Substitutions in a minibinder against a non-specific lipid-transfer protein

The target was the non-specific lipid-transfer protein of Amborella trichopoda.

Target sequence: MENIGPCVNYLVIKNGTGTPSTDCCTGVKNLKGMANTTENRRAICNCLENEAAKIPQIDPQAVKMLPEKCRVTLGFPISLNTTCSSIQ

Starting binder sequence: SNMRDILLSMYRDAQSAKSDLESMVKNGKSKYKKKIKDVEKLLKKIDKLIDKVDNGDDDDDDDDDDGGVSLLQAIAGAAIEILIIRIIVKINN

Folding the sequences together gives this model.
Amino acid sequence: MENIGPCVNYLVIKNGTGTPSTDCCTGVKNLKGMANTTENRRAICNCLENEAAKIPQIDPQAVKMLPEKCRVTLGFPISLNTTCSSIQ
Amino acid sequence: SNMRDILLSMYRDAQSAKSDLESMVKNGKSKYKKKIKDVEKLLKKIDKLIDKVDNGDDDDDDDDDDGGVSLLQAIAGAAIEILIIRIIVKINN
């Protein structure tokens, strides 16, 4: 998959230090493109909570900061324990 | 065993996504045939990770073995791949 897969190093190994790779940030831009309706944003939120919970080494702060580090305005917060139904 | 349980859960999620993609193709969304192939490759990757966990010793001797970080990195990568496929299915189904 050519998306946020390259972000693994930044989110898990580097614990959010430094800057994400170009490939990682391209993936974040693609995610933004899919987040164009309230339904899609809630779907992204639910998938993040379901799959990211399986990654015990993931840094929650790095997840929150990733859009800003990539200079991508996502339009909604991402975190590992957001109430997804509250997302507009 | 903990990593094995995580990998089995990931395998089930990928299988479910593959089934959803297959249904979408049968309903005329033929552009997702390529995504089915991507998920098949992902399922094989997860199978190999399960084999590494079950064998125990061979991942400690590999060139990417430096305290188990490479196994966690591979698991995290596969989990992110599953995440993206599930988002695509939810948005486009």
């Amino acid at each position: 998959m050519e998306n946020i897969g390259p972000c693994v190093n930044y989110l898990v190994i580097k614990n959010g230090t430094g800057t994400p790779s170009t490939d990682c940030c391209t993936g974040v831009k693609n995610l933004k493109g899919m987040a164009n309706t309230t339904e899609n944003r809630r779907a992204i939120c639910n998938c993040l909570e379901n799959e990211a919970a399986k990654i015990p080494q993931i840094d929650p702060q790095a997840v929150k900061m990733l859009p800003e580090k990539c200079r991508v305005t996502l339009g909604f917060p991402i975190s590992l324990n957001t109430t997804c139904s509250s997302i507009q | 065993s903990n990593m094995r349980d995580i990998l089995l859960s990931m395998y089930r999620d990928a299988q479910s996504a593959k089934s959803d993609l297959e249904s979408m193709v049968k309903n005329g969304k033929s552009k997702y045939k390529k995504k089915i192939k991507d998920v098949e490759k992902l399922l094989k990757k997860i199978d190999k990770l399960i084999d590494k966990v079950d064998n125990g010793d061979d991942d400690d001797d590999d060139d990417d073995d430096d305290g188990g970080v490479s196994l966690l990195q591979a698991i995290a990568g596969a989990a992110i791949e599953i995440l993206i496929i599930r988002i695509i299915v939810k948005i486009n189904n």

All structures and binding changes described here were computed, not measured.

Variant 1. The model predicted that Ala76Val with Arg86Phe greatly weakened the interface. In the starting binder's third helix, Ala76 had rested against target Ile55, and Arg86 had formed a salt bridge with target Glu51. The variant could not be placed reliably on the target. Phenylalanine cannot pair with a carboxylate as arginine does, and valine may have crowded a close fit, so either could have been responsible. The starting sequence remained the working design.

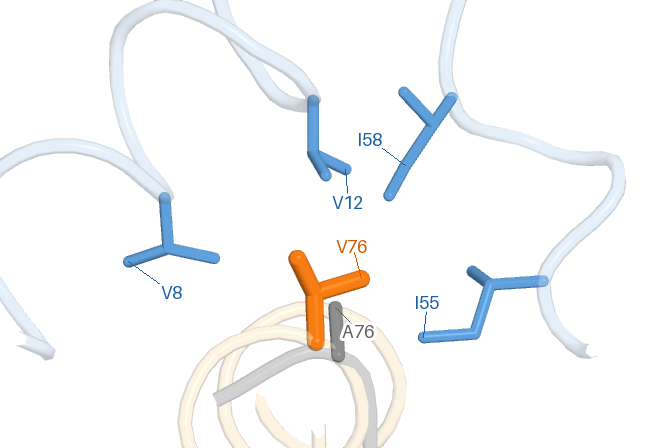
Ala76Val is shown with the old side chain in gray, the new one in orange, and target Val8, Val12, Ile55 and Ile58 in blue. The close-ups each come from a single predicted structure, whose polar contacts are dashed; only those that persist from model to model count as bonds in the text.

Variant 2. For Ile80Met with Ile85Arg, the prediction was a large loss of affinity, and neither was kept. On the binder's third helix, Ile80 had covered target Ile4, Gly5 and Val8, while Ile85 had touched target Met1. No dependable binding geometry emerged. A more flexible side chain at one nonpolar contact and a charge at the other were both plausible costs.

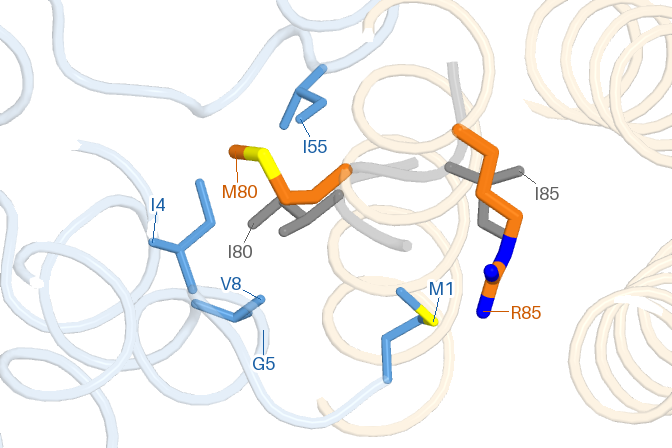
Ile80Met and Ile85Arg are overlaid on the earlier pose, beside target Met1, Ile4, Gly5 and Val8.

Variant 3. With Lys34Gln and Arg86Ala, the binder was predicted to bind less tightly, and the pair was dropped. Lys34, in the binder's second helix, had made no lasting contact with the target, whereas Arg86 had paired with target Glu51. Removal of that salt bridge was the likelier cause, although the variant's placement was too uncertain to show new contacts.

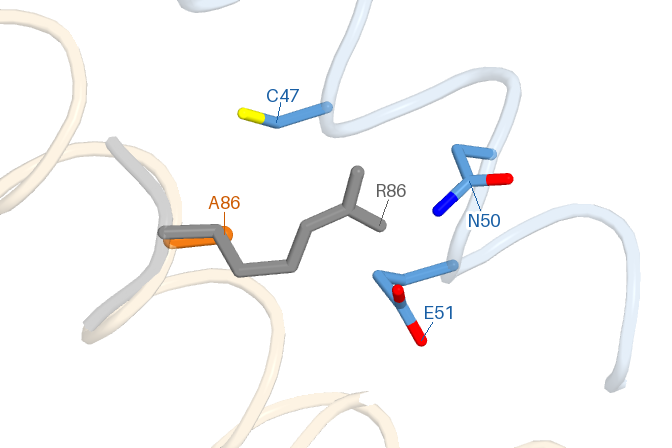
Arg86Ala is shown with target Cys47, Asn50 and Glu51.

Variant 4. The model indicated a much weaker interface for Ser9Glu with Leu83Asn, leaving the working design unchanged. Ser9, in the binder's first helix, had hydrogen-bonded to target Lys54, and Leu83, in the third, had lain against target Cys47, Leu48 and Glu51. The new contacts could not be established. Asparagine may have been too polar for that partly hydrophobic surface, and glutamate may have been poorly positioned to replace the serine's bond.

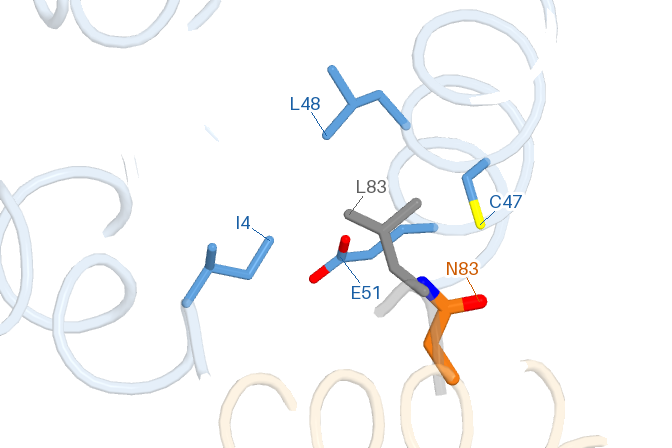
Leu83Asn is shown among target Ile4, Cys47, Leu48 and Glu51.

Variant 5. A large loss of affinity was expected from Asp13Gly with Arg86Lys, and both were discarded. Binder Asp13, in the first helix, had formed a salt bridge with target Lys54 despite lying near the like charge of target Glu51. No convincing complex was found. Glycine removed that carboxylate and may have loosened the helix, while lysine kept the charge of binder Arg86 but lacked its broad hydrogen-bonding group.

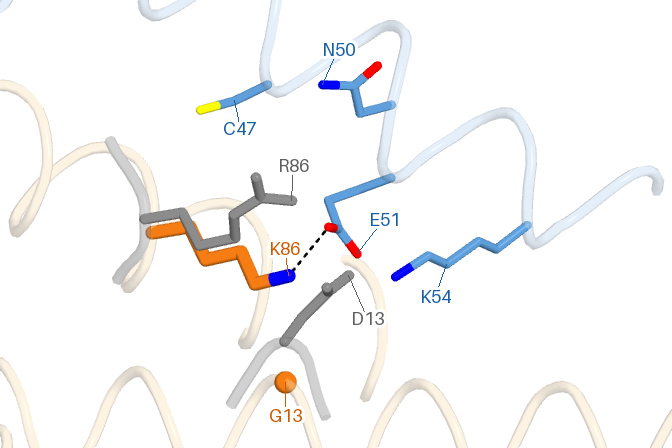
Arg86Lys and Asp13Gly are shown with target Cys47, Asn50, Glu51 and Lys54.

Variant 6. With Ile80Leu and Ile91Val, the binder appeared in the model to bind more tightly. Both lay in its third helix. Leu80 retained the contacts with target Ile4, Gly5 and Val8 and also reached Cys7. The smaller Val91 stayed against target Asn40 but gave up Met34. Leucine branches farther from the backbone than isoleucine and may have fitted this patch better, though its effect was not isolated. This variant became the working design.

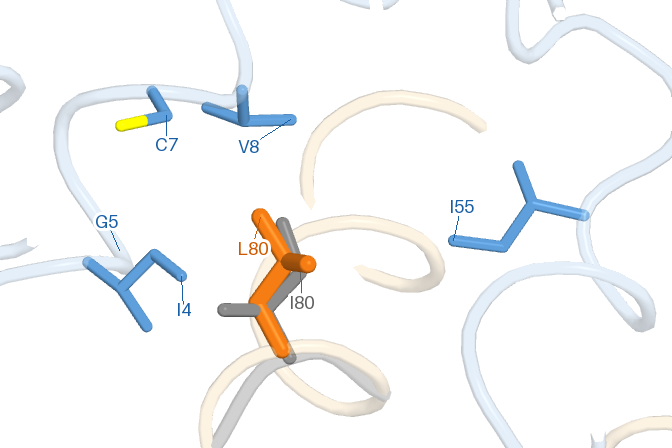
Ile80Leu is shown against target Ile4, Gly5, Cys7 and Val8.

Variant 7. According to the model, Ile87Val with Val91Glu severely weakened the interface, so neither was carried forward. Late in the binder's third helix, Ile87 had met a hydrophobic cluster of target Met34, Ile44 and Cys47, with Val91 nearby at target Asn40. The variant had no well-defined position on the target. Valine may have underfilled the cluster, and glutamate may have brought a poorly solvated charge to its edge.

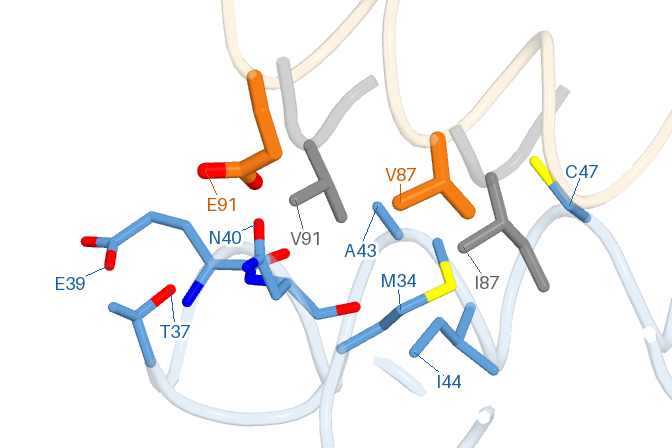
Ile87Val and Val91Glu are shown with target Met34, Asn40, Ile44 and Cys47.

Variant 8. The computed result for Gln73Lys with Ile87Asp was a steep fall in affinity, and the working design stood. Gln73, early in the binder's third helix, had touched target Ile13. With no trustworthy arrangement to inspect, chemistry pointed mainly to binder Asp87: burying a carboxylate among target Met34, Ile44 and Cys47 would strip away its water without supplying a countercharge.

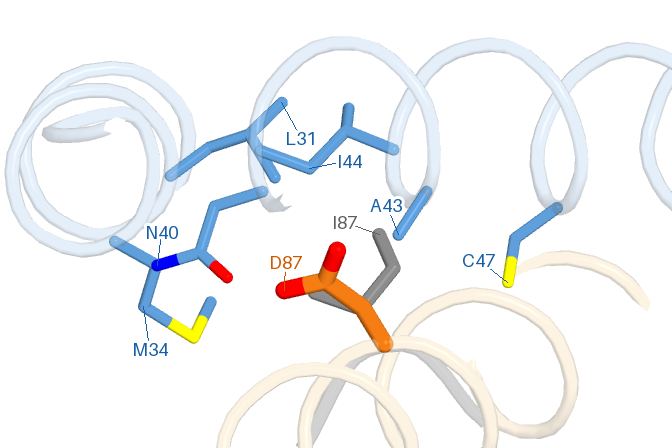
Ile87Asp is overlaid on the earlier pose, near target Leu31, Met34, Ile44 and Cys47.

Variant 9. With Met10Leu and Gln73Arg, the binder was predicted to bind far more tightly. In its first helix, Met10 had only grazed target Lys54, and Leu10 made similarly faint contact with target Glu51 and Lys54. Binder Arg73 lay against target Ile13, as glutamine had, while binder Met3 gained a contact with target Pro56. The first helix may have settled more favorably, but these modest changes did not explain so large a gain. Both substitutions entered the working design.

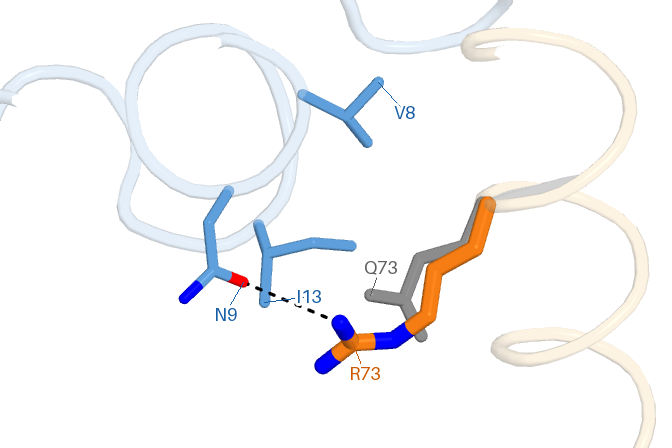
Gln73Arg is shown beside target Val8, Asn9 and Ile13.

Variant 10. The model judged the interface much weaker with Asp13His and Val91Phe, and the pair was set aside. Histidine lacked the negative charge with which binder Asp13 had engaged target Lys54, and phenylalanine may have been too bulky where binder Val91 had met target Asn40. The binding geometry was unresolved, so both explanations remained inferences.

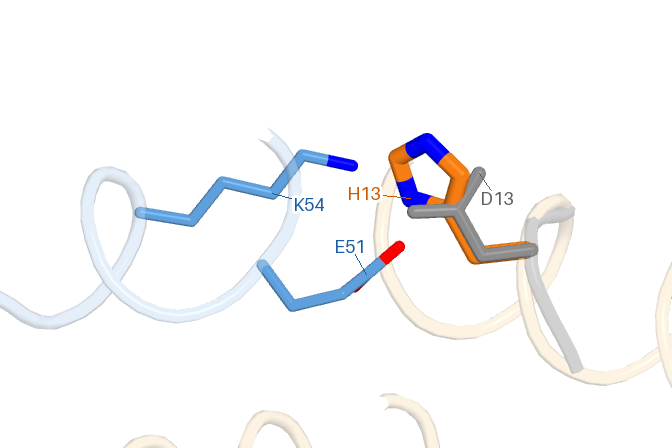
Asp13His is overlaid on the earlier pose, next to target Glu51 and Lys54.

Variant 11. For Asp38Arg with Leu83Ala, the prediction was a gain in affinity. Asp38, in the binder's second helix, had lacked a steady partner, but Arg38 formed a salt bridge with target Glu2. Binder Ala83 kept target Leu48 and Glu51 while giving up Ile4 and Cys47. Elsewhere, binder Leu10, Ala79 and Ile84 settled against target Lys54, Glu51 and Leu31, respectively. Binder Leu80 left target Val8, and binder Arg86 lost its close packing with target Glu51 but kept the salt bridge. The new charge pair, a reseating allowed by alanine, or both could have helped. This became the working design.

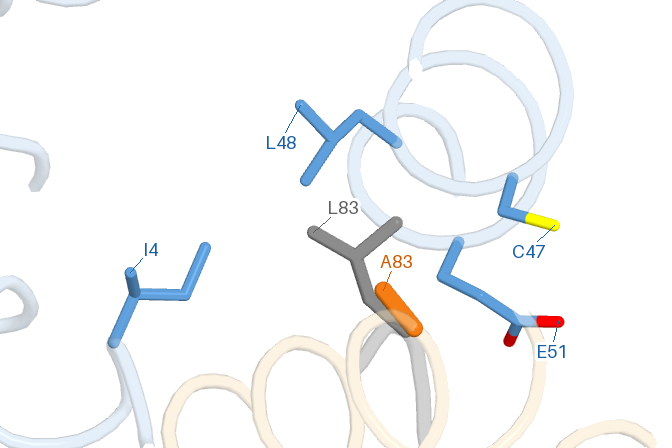
Leu83Ala is shown with target Ile4, Cys47, Leu48 and Glu51.

Variant 12. With Ala83Pro and Arg86Leu, modelled binding was far weaker, and neither was retained. Binder Pro83 kept alanine's contacts and added target Cys47. Binder Leu86 touched target Cys47 and Glu51 but lost arginine's salt bridge and its hydrogen bond to target Asn50. Although binder Arg38 and Leu80 gained contacts, the first helix lost some with target Pro56 and Lys54. The added packing probably could not offset the missing polar bonds or proline's tendency to distort a helix.

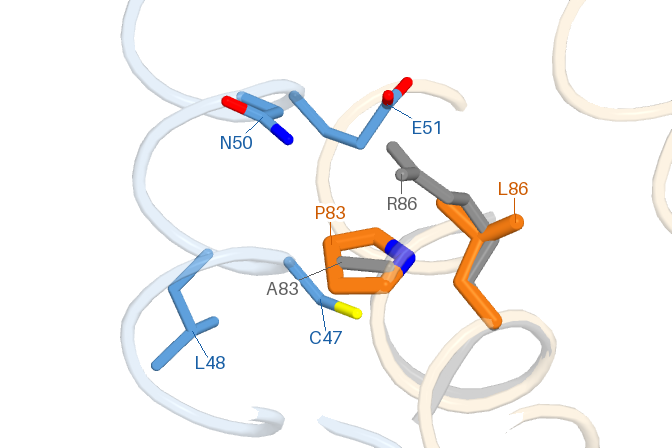
Ala83Pro and Arg86Leu are shown beside target Cys47, Leu48, Asn50 and Glu51.

Variant 13. The model predicted that Leu72Val with Ile82Arg greatly weakened the interface, and both were dropped. On the binder's third helix, Leu72 had spanned target Val12, Pro56 and Gln57, and Ile82 had rested on target Glu51. Valine may have been too short for that span. Arginine could in principle have paired with the glutamate, but no reliable complex was available to show it.

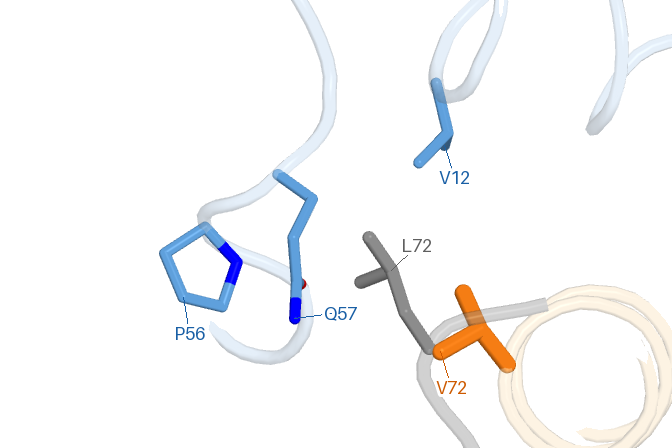
Leu72Val is shown with target Val12, Pro56 and Gln57.

Variant 14. The expected effect of Ala79Asn with Val91Leu was a large loss of affinity, so the working design was retained. Midway along the binder's third helix, Ala79 had touched target Glu51 and Ile55, whereas Asn79 kept only Ile55. Binder Leu91 reached target Met34 as well as Asn40. Binder Met3 and Ile6 lost target Pro56, Ile6 also lost target Lys54, and binder Arg86 came near that lysine's like charge. The larger, polar Asn79 may have shifted the binder, though Leu91 could have contributed.

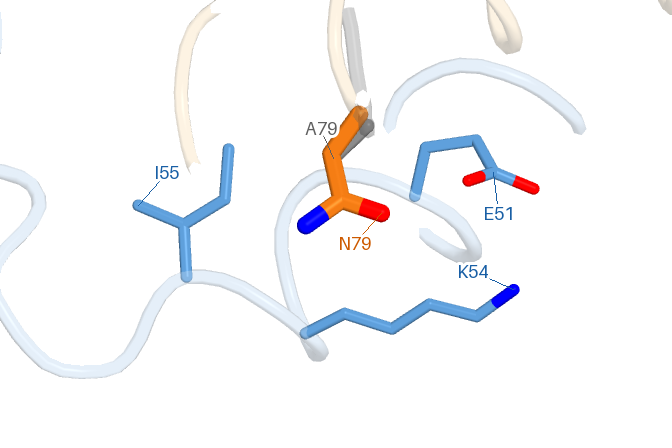
Ala79Asn is shown near target Glu51, Lys54 and Ile55.

Variant 15. With Arg73His and Ile84Asn, the binder was predicted to bind about as tightly as before, and the pair was not adopted. Binder His73 lost arginine's hydrogen bond to target Asn9 but kept Ile13 and added Val8. Farther along the same helix, Asn84 traded target Leu31 for Asn3, stayed against target Ile4 and hydrogen-bonded to its backbone. Binder Leu80 also gained target Cys7 and Val8, and binder Ile87 gained target Leu31. Gains and losses apparently balanced.

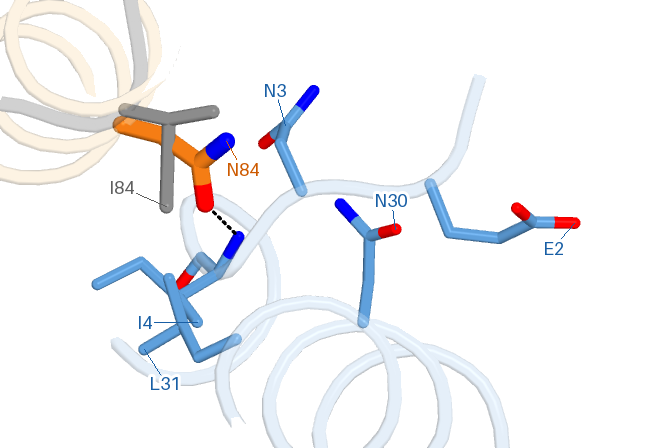
Ile84Asn is shown among target Glu2, Asn3, Ile4 and Leu31.

Variant 16. The model indicated a weaker interface for Arg86Tyr with Lys90Arg, and neither was kept. Binder Tyr86 lay against target Cys47 and Glu51 without arginine's hydrogen bond to Asn50 or salt bridge to Glu51. One turn along the helix, Arg90 touched target Ala43 just as lysine had. The lost polar bonds were therefore the likelier cause.

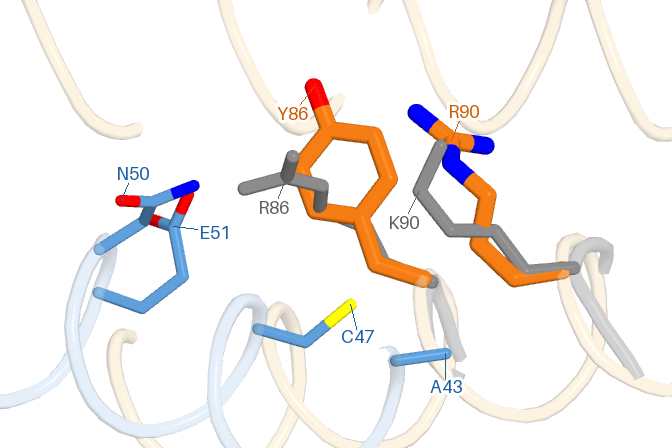
Arg86Tyr and Lys90Arg are shown with target Ala43, Cys47, Asn50 and Glu51.

The best design overall was variant 11, predicted to bind far better than the starting binder. It carried Met10Leu, Asp38Arg, Gln73Arg, Ile80Leu, Leu83Ala and Ile91Val.

Final binder sequence: SNMRDILLSLYRDAQSAKSDLESMVKNGKSKYKKKIKRVEKLLKKIDKLIDKVDNGDDDDDDDDDDGGVSLLRAIAGAALEIAIIRIIVKVNN

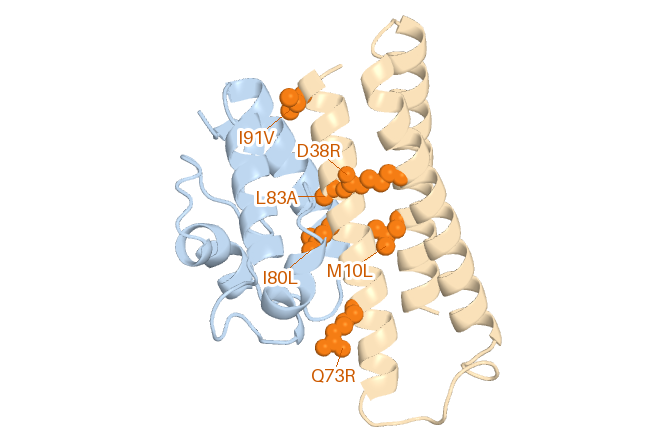
The whole final complex is shown with the target in pale blue, the binder in pale orange, and side chains that differ from the start as orange spheres.

The predictions favored a largely nonpolar face on the binder's third helix, with side chains of closely matched size. Leu72 met target Val12 and Pro56, Leu80 covered target Ile4, Gly5 and Ile55, and Ile87 occupied the cluster of target Met34, Ile44, Cys47 and Leu48. Between them, alanines at binder positions 76, 79 and 83 probably allowed a close approach, while valine sufficed at 91.

Around this face, the predictions favored complementary polar groups: binder Arg86 with target Glu51 and Asn50, binder Ser9 and Asp13 with target Lys54, and binder Arg38 with target Glu2. Binder Leu10 and Arg73 together brought the largest predicted gain, although positions 73 and 84 tolerated a joint change to histidine and asparagine.

The predictions disfavored every variant that replaced binder Arg86, even with lysine, or removed Asp13. They also argued against shortening Leu72 or Ile87, enlarging Ala76 or Ala79, placing asparagine or proline at 83, and bringing an acid to 87 or 91. Because all substitutions came in pairs, each preference for a single position remained an inference.